Reshaping a nanobody against a SWIM-type domain protein

The target is a SWIM-type domain-containing protein from Cytophagales: MLPFPNFEQVIDTKILSAGYRYYAYQHIIEITLKDIGEWVAKVKGSQIYDVEIKLGNGYVEYFKCDCADGSLGEVCKHVVAVLYHIRESQMQTREDFAAFNTEVQTMLKDIPKEDMEAFMVSFASQNKNFREKLMAEFGE

The starting binder is a 115-residue nanobody: QVQLQESGGGLVQPGGSLRLSCAASGSIRSILFMGWYRQPPGKQREWVATINKNGHTVYADSVKGRFAISRDNAKNTVYLQMNDLKPEDTAVYYCNAQTGLGSSWGQGTQVTVSS

Predicted structure:
């Protein structure tokens, strides 16, 4: 089973190199998060190949490609290209989230407590999910 | 949310040229790569060209050498230069932006190649 994000540890260097080239030179033309940890992609090679990847528990739980090597169940450059994309996408998302949190914290420093309380009460009255989480976290 | 606005379609004679534009707005930082697709009359939508943040491009075999995708990062705009146009290039052309959560599509712009 391929580890993720550290999949290079167990994949042949030739396949890694070809896969990275496909990733870097944008051979992935479509990629969608189908479900939590489930990705579907289209990768341009000699033709357009369909790639499926399921991630979970620090591993690639499932991968598939309809190219010749993938049809034999082997890890192909198309699968590797998609793994590089997913890893980079997840790193960018974490960086964006960290920047957003910092921006929000900076904004909140200057809001009077009574204004924040009024906002939270108003939002809780309008949003059941937020109200339930608020009570679960801070209620008795 | 990413909003895409295509422009530049029209009627052109065989052998002619057009340049399509796609202006992106909204959450543009979430865009991983952009591309063009087309839907010929009575056919399924097909991929044409893709460009990433670093300017690397890839093309469908049917348009390679005739079409060029490019981007202007300052304007958040992607272009498709279409040269040596043929009747089979007649289609509605759609701009696409790929994000981590899925795709955003433009409304489409009609390109008609006819004498």
């Amino acid at each position: 089973m391929l580890p993720f994000p550290n999949f290079e540890q167990v994949i042949d260097t030739k396949i890694l190199s070809a896969g990275y080239r496909y990733y870097a030179y944008q051979h992935i033309i479509e990629i969608t998060l189908k479900d939590i940890g489930e990705w579907v992609a289209k990768v341009k090679g000699s033709q357009i190949y369909d790639v499926e990847i399921k991630l979970g528990n620090g591993y690639v739980e499932y991968f598939k490609c309809d190219c010749a090597d993938g049809s034999l169940g082997e890890v192909c450059k198309h699968v590797v290209a998609v793994l590089y994309h997913i890893r980079e996408s997840q790193m960018q998302t974490r960086e964006d989230f960290a920047a957003f949190n910092t921006e929000v914290q900076t904004m909140l420093k200057d809001i009077p407590k009574e204004d924040m309380e009024a906002f939270m009460v108003s939002f809780a009255s309008q949003n059941k999910n937020f109200r339930e989480k608020l009570m679960a976290e801070f209620g008795e | 949310q990413v909003q895409l606005q295509e422009s530049g379609g029209g009627l052109v004679q065989p052998g002619g040229s057009l340049r399509l534009s796609c202006a992106a707005s909204g959450s543009i930082r979430s865009i991983l790569f952009m591309g063009w697709y087309r839907q010929p009359p009575g056919k399924q939508r097909e991929w044409v060209a893709t460009i990433n943040k670093n300017g690397h491009t890839v093309y469908a075999d049917s348009v390679k050498g005739r079409f060029a995708i490019s981007r202007d990062n300052a304007k958040n705009t992607v272009y498709l230069q279409m040269n040596d146009l043929k009747p089979e290039d007649t289609a509605v052309y759609y701009c696409n932006a790929q994000t981590g959560l899925g795709s955003s599509w433009g409304q489409g712009t009609q390109v008609t190649v006819s004498s």

The site spans target helices carrying Ala24, Tyr25, His85, Ile86 and Ser89, strands carrying Ile29 to Leu33, Trp39, Lys44 and Ile48, and loop residues including Gln26 and Ile28. Numbering runs sequentially along each chain, without an antibody scheme. Every structure and binding outcome here is computed, not measured. Mutations are always in the nanobody, and each variant is built on and compared with the best so far, the working design.

Is binding better after p.Asn52Gly, p.Gln98Tyr and p.Gly100Asp, or not? Asn52, in CDR2, hydrogen-bonds to target Gln26 and the Ala24 backbone. In CDR3, Gln98 bonds to the target's Ile31 backbone, and Gly100 grazes its Ser89. Not better: the prediction is far worse, with no reliable binding arrangement. Glycine cannot make Asn52's side-chain bonds, a plausible cost, though any of the three could be responsible.

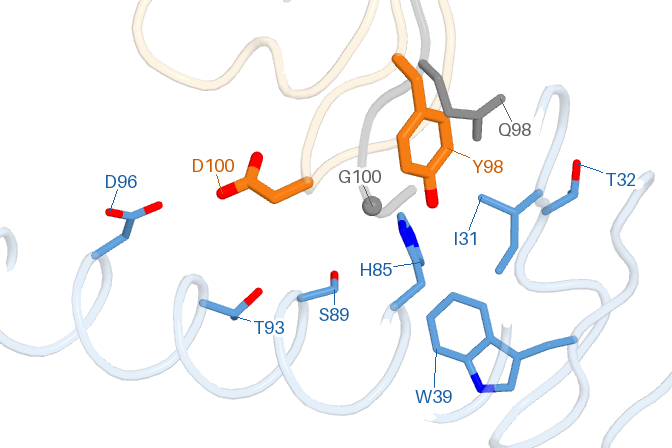
The p.Gln98Tyr and p.Gly100Asp mutations overlaid on the earlier pose, with old side chains gray, new ones orange and target residues, including Ile31 and Ser89, blue. Only one of the repeated predictions is pictured each time, with dashes for its possible hydrogen bonds; only those that persist from model to model count as bonds in the text.

Would the nanobody bind better or worse after p.Leu32Met and p.Gln98Glu? Leu32, in CDR1, rests against target His85, while Gln98 holds target Ile31. Far worse, the model suggests, and it finds no convincing pose. Glutamate lacks glutamine's hydrogen-bond donor and brings charge beside a greasy residue, which may matter, but the two mutations are not separated.

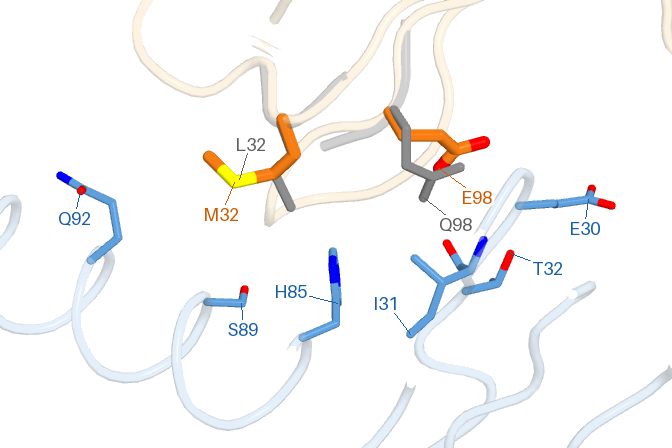
The p.Leu32Met and p.Gln98Glu mutations overlaid on the earlier pose, near target Ile31 and His85.

Do p.Leu32Asp, p.Leu101Phe and p.Ser103Asn leave the nanobody binding better or worse? Leu32 lies against target His85, and the two CDR3 residues have no lasting contact. Better, by prediction, and this becomes the working design. Asp32 stays against His85, Asn103 brushes target Ile31 and Thr32, and Phe101 has no consistent partner, while Gln98 loses its packing against Ile31. A carboxylate might suit a neighboring histidine, but these contacts do not clearly explain the gain.

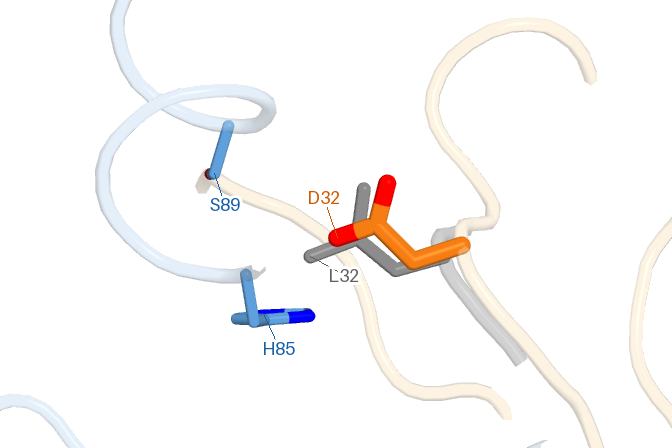
The p.Leu32Asp mutation beside target His85 and Ser89.

How would you describe the impact of p.Phe33Trp, p.Val58Trp and p.Gly100Gln? Phe33, in CDR1, nestles among target Gln26, Ile28, Ile29 and Ile31. Val58, in CDR2, meets target Lys44, and Gly100 skims target Ser89. Strongly negative, most likely, as no dependable complex is predicted. All three replacements are larger, so crowding is a reasonable guess.

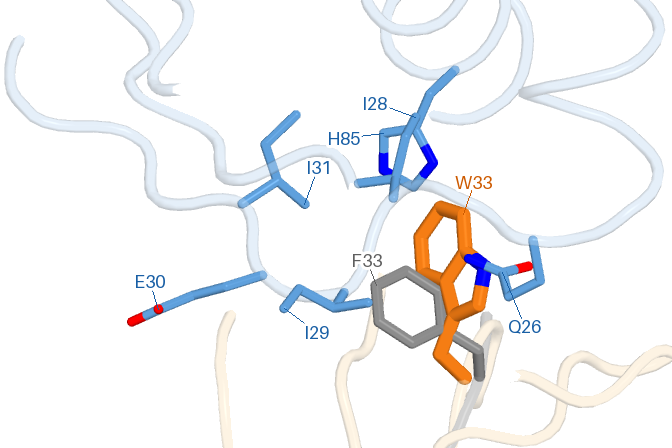
The p.Phe33Trp mutation overlaid on the earlier pose, among target Gln26, Ile28, Ile29 and Ile31.

Is binding better with p.Asp32Ile and p.Asn103Gly? Asp32 sits against target His85, and Asn103 lightly touches target Ile31 and Thr32. No, it is predicted to be much worse, without a settled pose. Leucine worked at position 32 initially, so greasiness alone is an unlikely explanation. Isoleucine's branching, or a looser CDR3 with glycine, might be the trouble.

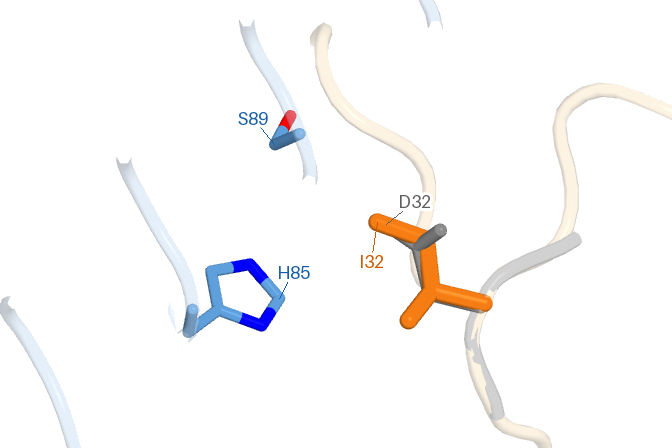
The p.Asp32Ile mutation beside target His85 and Ser89.

Would the nanobody bind better or worse after p.His56Tyr and p.Thr99Arg? His56, in CDR2, leans on target Tyr25, and Thr99, in CDR3, has no regular partner. Better, in the model, and both are carried forward. Tyr56 keeps the Tyr25 contact, and Arg99 has no steady contact of its own. Around it, though, Gln98 and Phe101 now press on target Ile31, which Phe33 releases, and the Gly100 backbone hydrogen-bonds to target His85. A better-seated CDR3 may explain the gain, though neither mutation is tested alone here.

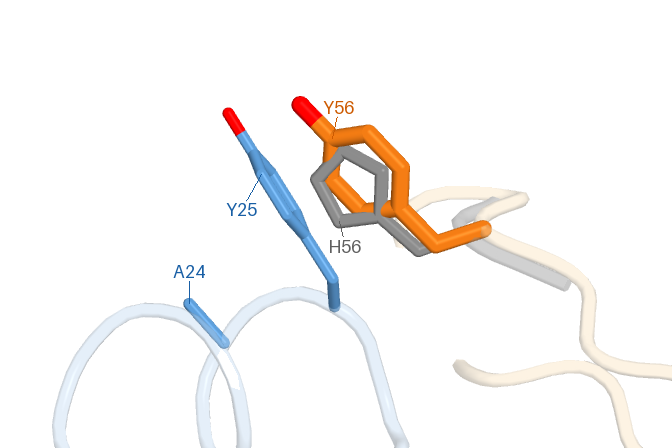
The p.His56Tyr mutation beside target Ala24 and Tyr25.

Does p.Gln98Val leave the nanobody binding better or worse than the working design? Gln98 lies against target Ile31 and hydrogen-bonds to its backbone. Better, the prediction says, so Val98 joins the working design. Valine only grazes Ile31, but the nanobody's Asn103 now bonds to that backbone. The smaller residue probably makes room for its neighbor to take over, so giving up a direct contact can pay.

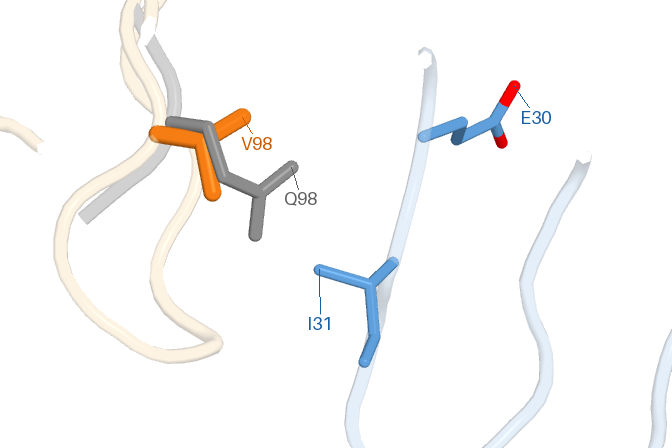
The p.Gln98Val mutation beside target Glu30 and Ile31.

What is the impact of p.Phe33Gly? The Phe33 ring now sits against target Gln26, Ile28 and Ile29. Strongly negative, most likely: the model no longer places the nanobody with any certainty. This single mutation shows that the position matters. Removing the ring presumably leaves a gap over the isoleucines, and glycine may also loosen CDR1.

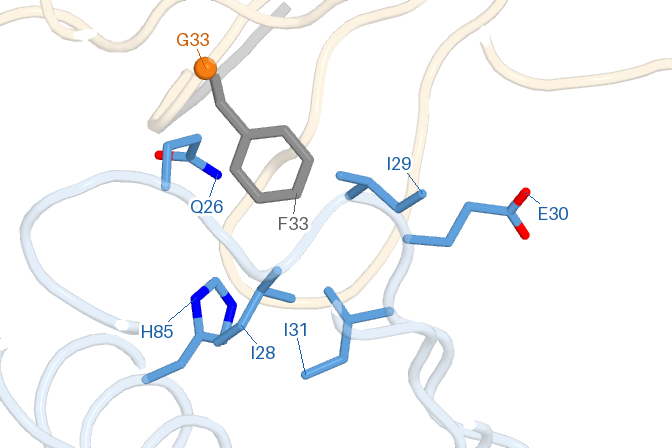
The p.Phe33Gly mutation among target Gln26, Ile28 and Ile29.

Is binding better after p.Thr50Val and p.Tyr56Asp, or not? Thr50, in CDR2, has glancing contact with target Gln26, Ile28 and Ile29, and Tyr56 lies on target Tyr25. It is not. Predicted binding is far worse, and the pose is uncertain. Aspartate offers no ring to set against Tyr25, and valine removes threonine's hydroxyl. Either loss could matter.

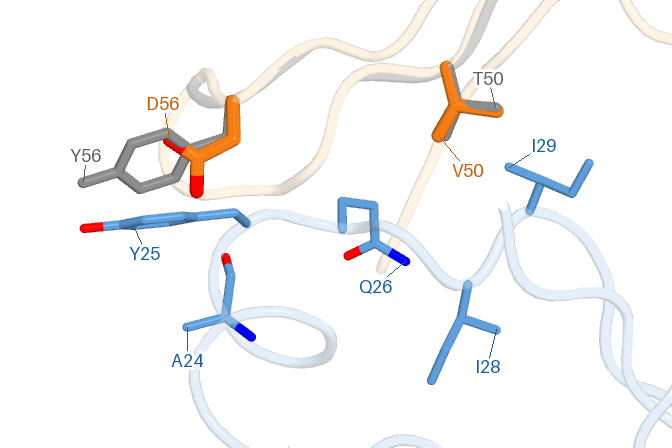
The p.Thr50Val and p.Tyr56Asp mutations overlaid on the earlier pose, near target Tyr25, Gln26, Ile28 and Ile29.

Would the nanobody bind better or worse with p.Val58Asn? Val58 rests against target Lys44. Neither: predicted binding is similar, and valine stays. Asn58 instead hydrogen-bonds to the backbone of target Tyr25 and Gln26. The polar bonds appear to be an even trade for the nonpolar contact, perhaps because both partners must first shed water.

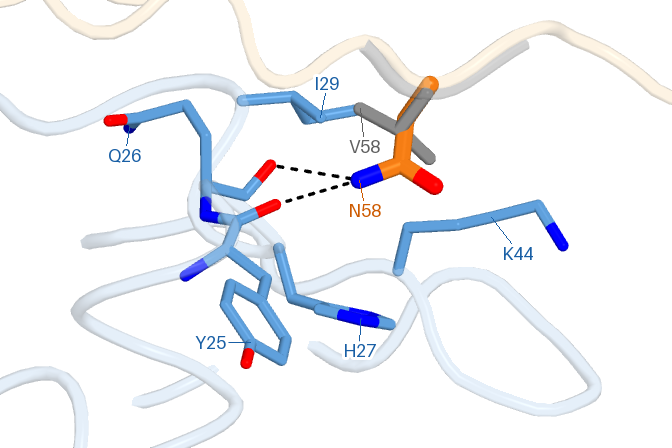
The p.Val58Asn mutation near target Tyr25, Gln26 and Lys44.

Do p.Phe33Tyr, p.Tyr56Leu and p.Val98Leu leave the nanobody binding better or worse? Phe33 covers target Gln26, Ile28 and Ile29, Tyr56 meets target Tyr25, and Val98 just reaches target Ile31. Much worse, by prediction, with no trustworthy pose. A hydroxyl near the isoleucines, a missing ring at 56 or extra bulk at 98 could each contribute.

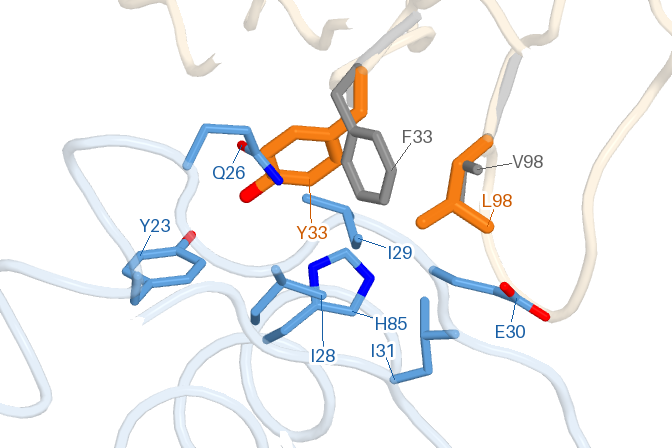
The p.Phe33Tyr and p.Val98Leu mutations overlaid on the earlier pose, near target Gln26, Ile28, Ile29 and Ile31.

How would you describe the effect of p.Asn52Ser and p.Gly100Ser? Asn52 bonds to target Gln26 and the Ala24 backbone, and the Gly100 backbone bonds to target His85. Strongly negative, the model indicates, although a pose survives. Ser52 still touches Gln26 but makes neither bond, and Ser100 bonds to target Ser89 instead of His85. Phe101 comes away from target Ile31, Trp39 and His85.

Elsewhere, Phe33 gains contact with target His85, Thr50 settles against target Gln26, and framework Tyr37 bonds to target Glu30. These additions apparently cannot offset the lost CDR2 bonds and CDR3 packing.

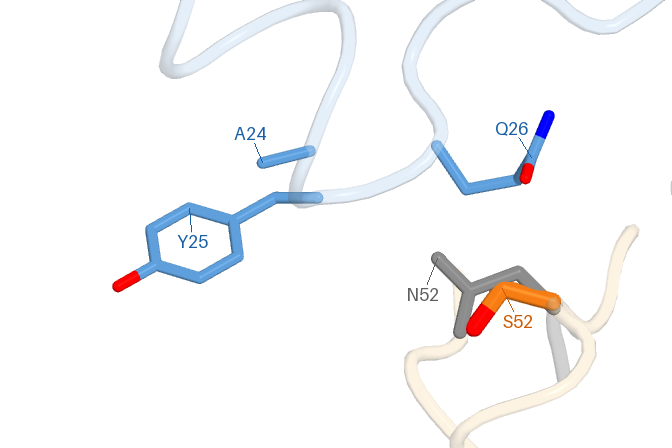
The p.Asn52Ser mutation beside target Ala24, Tyr25 and Gln26.

Is binding better following p.Asp32Ser and p.Phe33Asn? These neighbors contact target His85 and the target's Gln26, Ile28 and Ile29 patch, respectively. No, the prediction is far worse, and no clear pose emerges. Small, polar asparagine is probably poor cover for isoleucines, which fits the glycine result, though Ser32 may add to the damage.

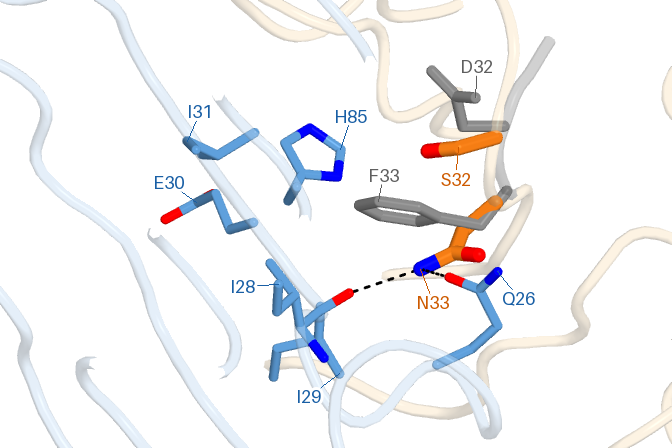
The p.Phe33Asn and p.Asp32Ser mutations near target Gln26, Ile28, Ile29 and His85.

Would binding be better or worse after p.Tyr56His? Tyr56 lies against target Tyr25, and this mutation restores the starting residue. Neither, as predicted binding is about the same, and tyrosine stays. His56 makes the same contact, so either ring seems adequate. That suggests the earlier paired gain owed more to Arg99, although position 98 has changed since.

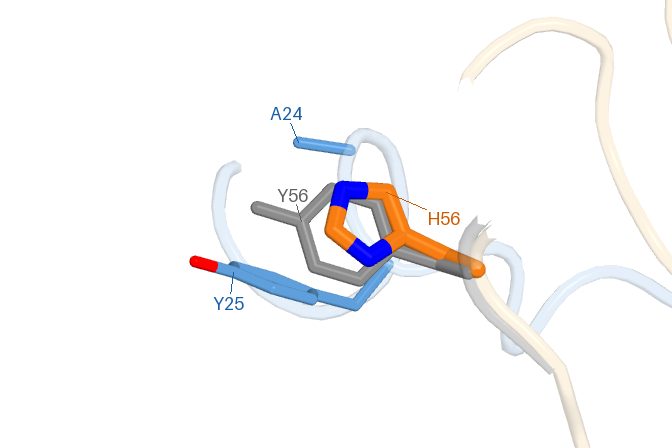
The p.Tyr56His mutation beside target Ala24 and Tyr25.

Do p.Phe33Val and p.Asn52His leave the nanobody binding better or worse? Both original residues touch target Gln26, with Phe33 also covering the adjacent isoleucines and Asn52 bonding to the target's Ala24 backbone. Far worse, computationally, and the nanobody has no well-defined placement. Valine may be too short to replace the ring, and histidine may not reproduce asparagine's bonding geometry.

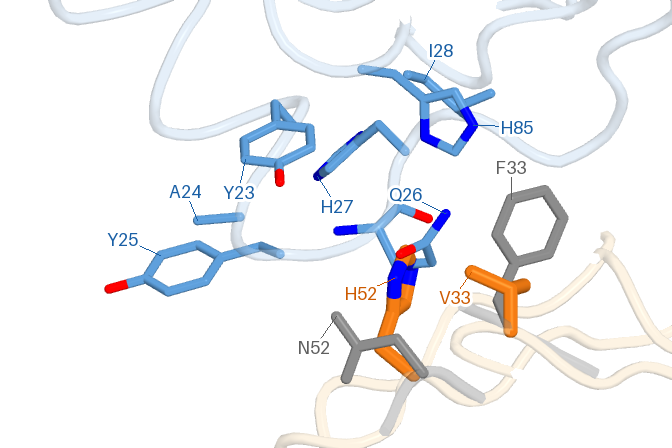
The p.Phe33Val and p.Asn52His mutations overlaid on the earlier pose, near target Ala24, Gln26 and Ile28.

What impact do p.Val58Asn and p.Gly102Val have together? Val58 contacts target Lys44, and Gly102, in CDR3, has no stable partner. Negligible, most likely, in predicted binding, so neither is kept. Asn58 again bonds to the backbone of target Tyr25 and Gln26, and Val102 finds no lasting contact. Phe101 loses touch with target His85 and Ile86, so that part of its packing seems to have some slack.

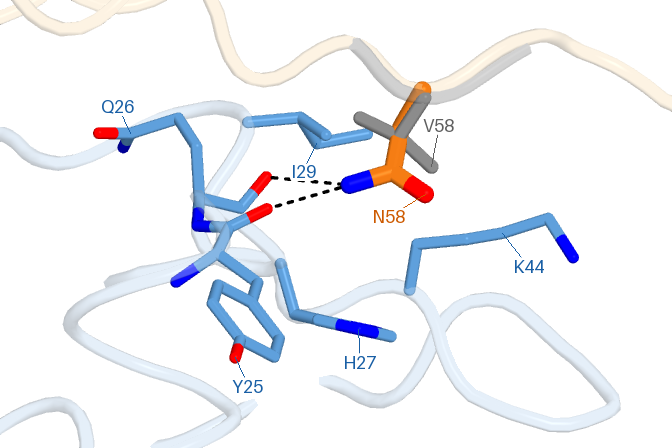
The p.Val58Asn mutation with target Tyr25, Gln26 and Lys44.

Is binding better after p.Asn52Trp, or not? Asn52 fits against target Gln26, bonding to it and to the Ala24 backbone. Not better: it is predicted to be far worse, with no credible pose. Tryptophan is bulky and cannot copy the amide's bonds. Since variants with smaller residues here also suffer, those bonds probably matter beyond size alone.

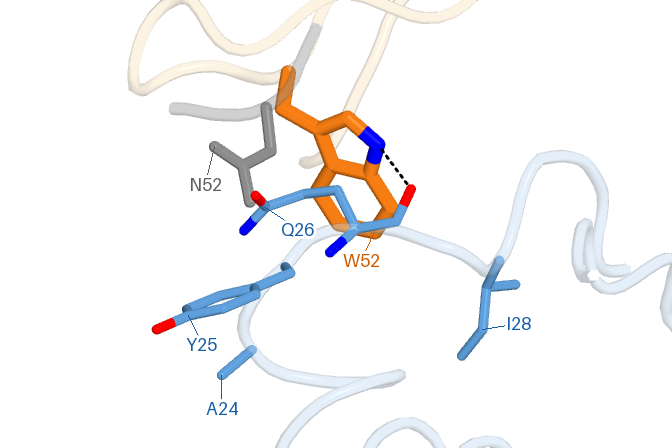
The p.Asn52Trp mutation beside target Ala24, Tyr25, Gln26 and Ile28.

The best design overall carries p.Leu32Asp, p.His56Tyr, p.Gln98Val, p.Thr99Arg, p.Leu101Phe and p.Ser103Asn. It is predicted to bind far better than the starting nanobody, with a confidently modelled interface.

Its sequence is: QVQLQESGGGLVQPGGSLRLSCAASGSIRSIDFMGWYRQPPGKQREWVATINKNGYTVYADSVKGRFAISRDNAKNTVYLQMNDLKPEDTAVYYCNAVRGFGNSWGQGTQVTVSS

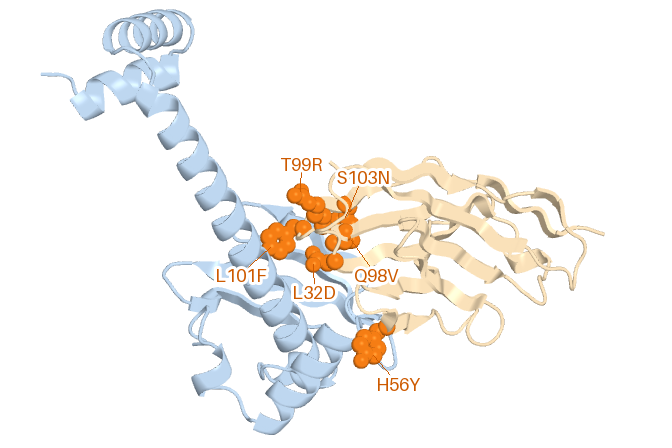
The whole final complex, with the target pale blue, the nanobody pale orange and side chains that differ from the start as orange spheres.

So what does this target want? The predictions favor a phenyl ring at nanobody position 33, over target Gln26, Ile28 and Ile29, and a compact amide at 52, bonding to target Gln26 and the Ala24 backbone. Every variant that replaces Phe33 or Asn52 fares far worse, including a single mutation at each. Position 56 accepts tyrosine or histidine against target Tyr25, and 58 accepts valine or asparagine. Asp32 against target His85 is favored, though only as part of a group.

In CDR3, the predictions favor a small nonpolar Val98, with Asn103 bonding to the target's Ile31 backbone and Gly100 to its His85. Phe101 spreads across target Ile31, Trp39, His85, Ile86 and Ser89, and Arg99 may help indirectly. The framework contributes contacts that no variant tests directly: Tyr37 bonds to the target's Ile29 backbone, Trp47 lies against its Ile29, Lys44 and Ile48, and Asp61 forms a salt bridge with its Lys44.

The predictions argue most firmly against changing positions 33 and 52. More tentatively, since these come only in combinations, they argue against losing the ring at 56, enlarging Val98 or giving Gly100 a side chain.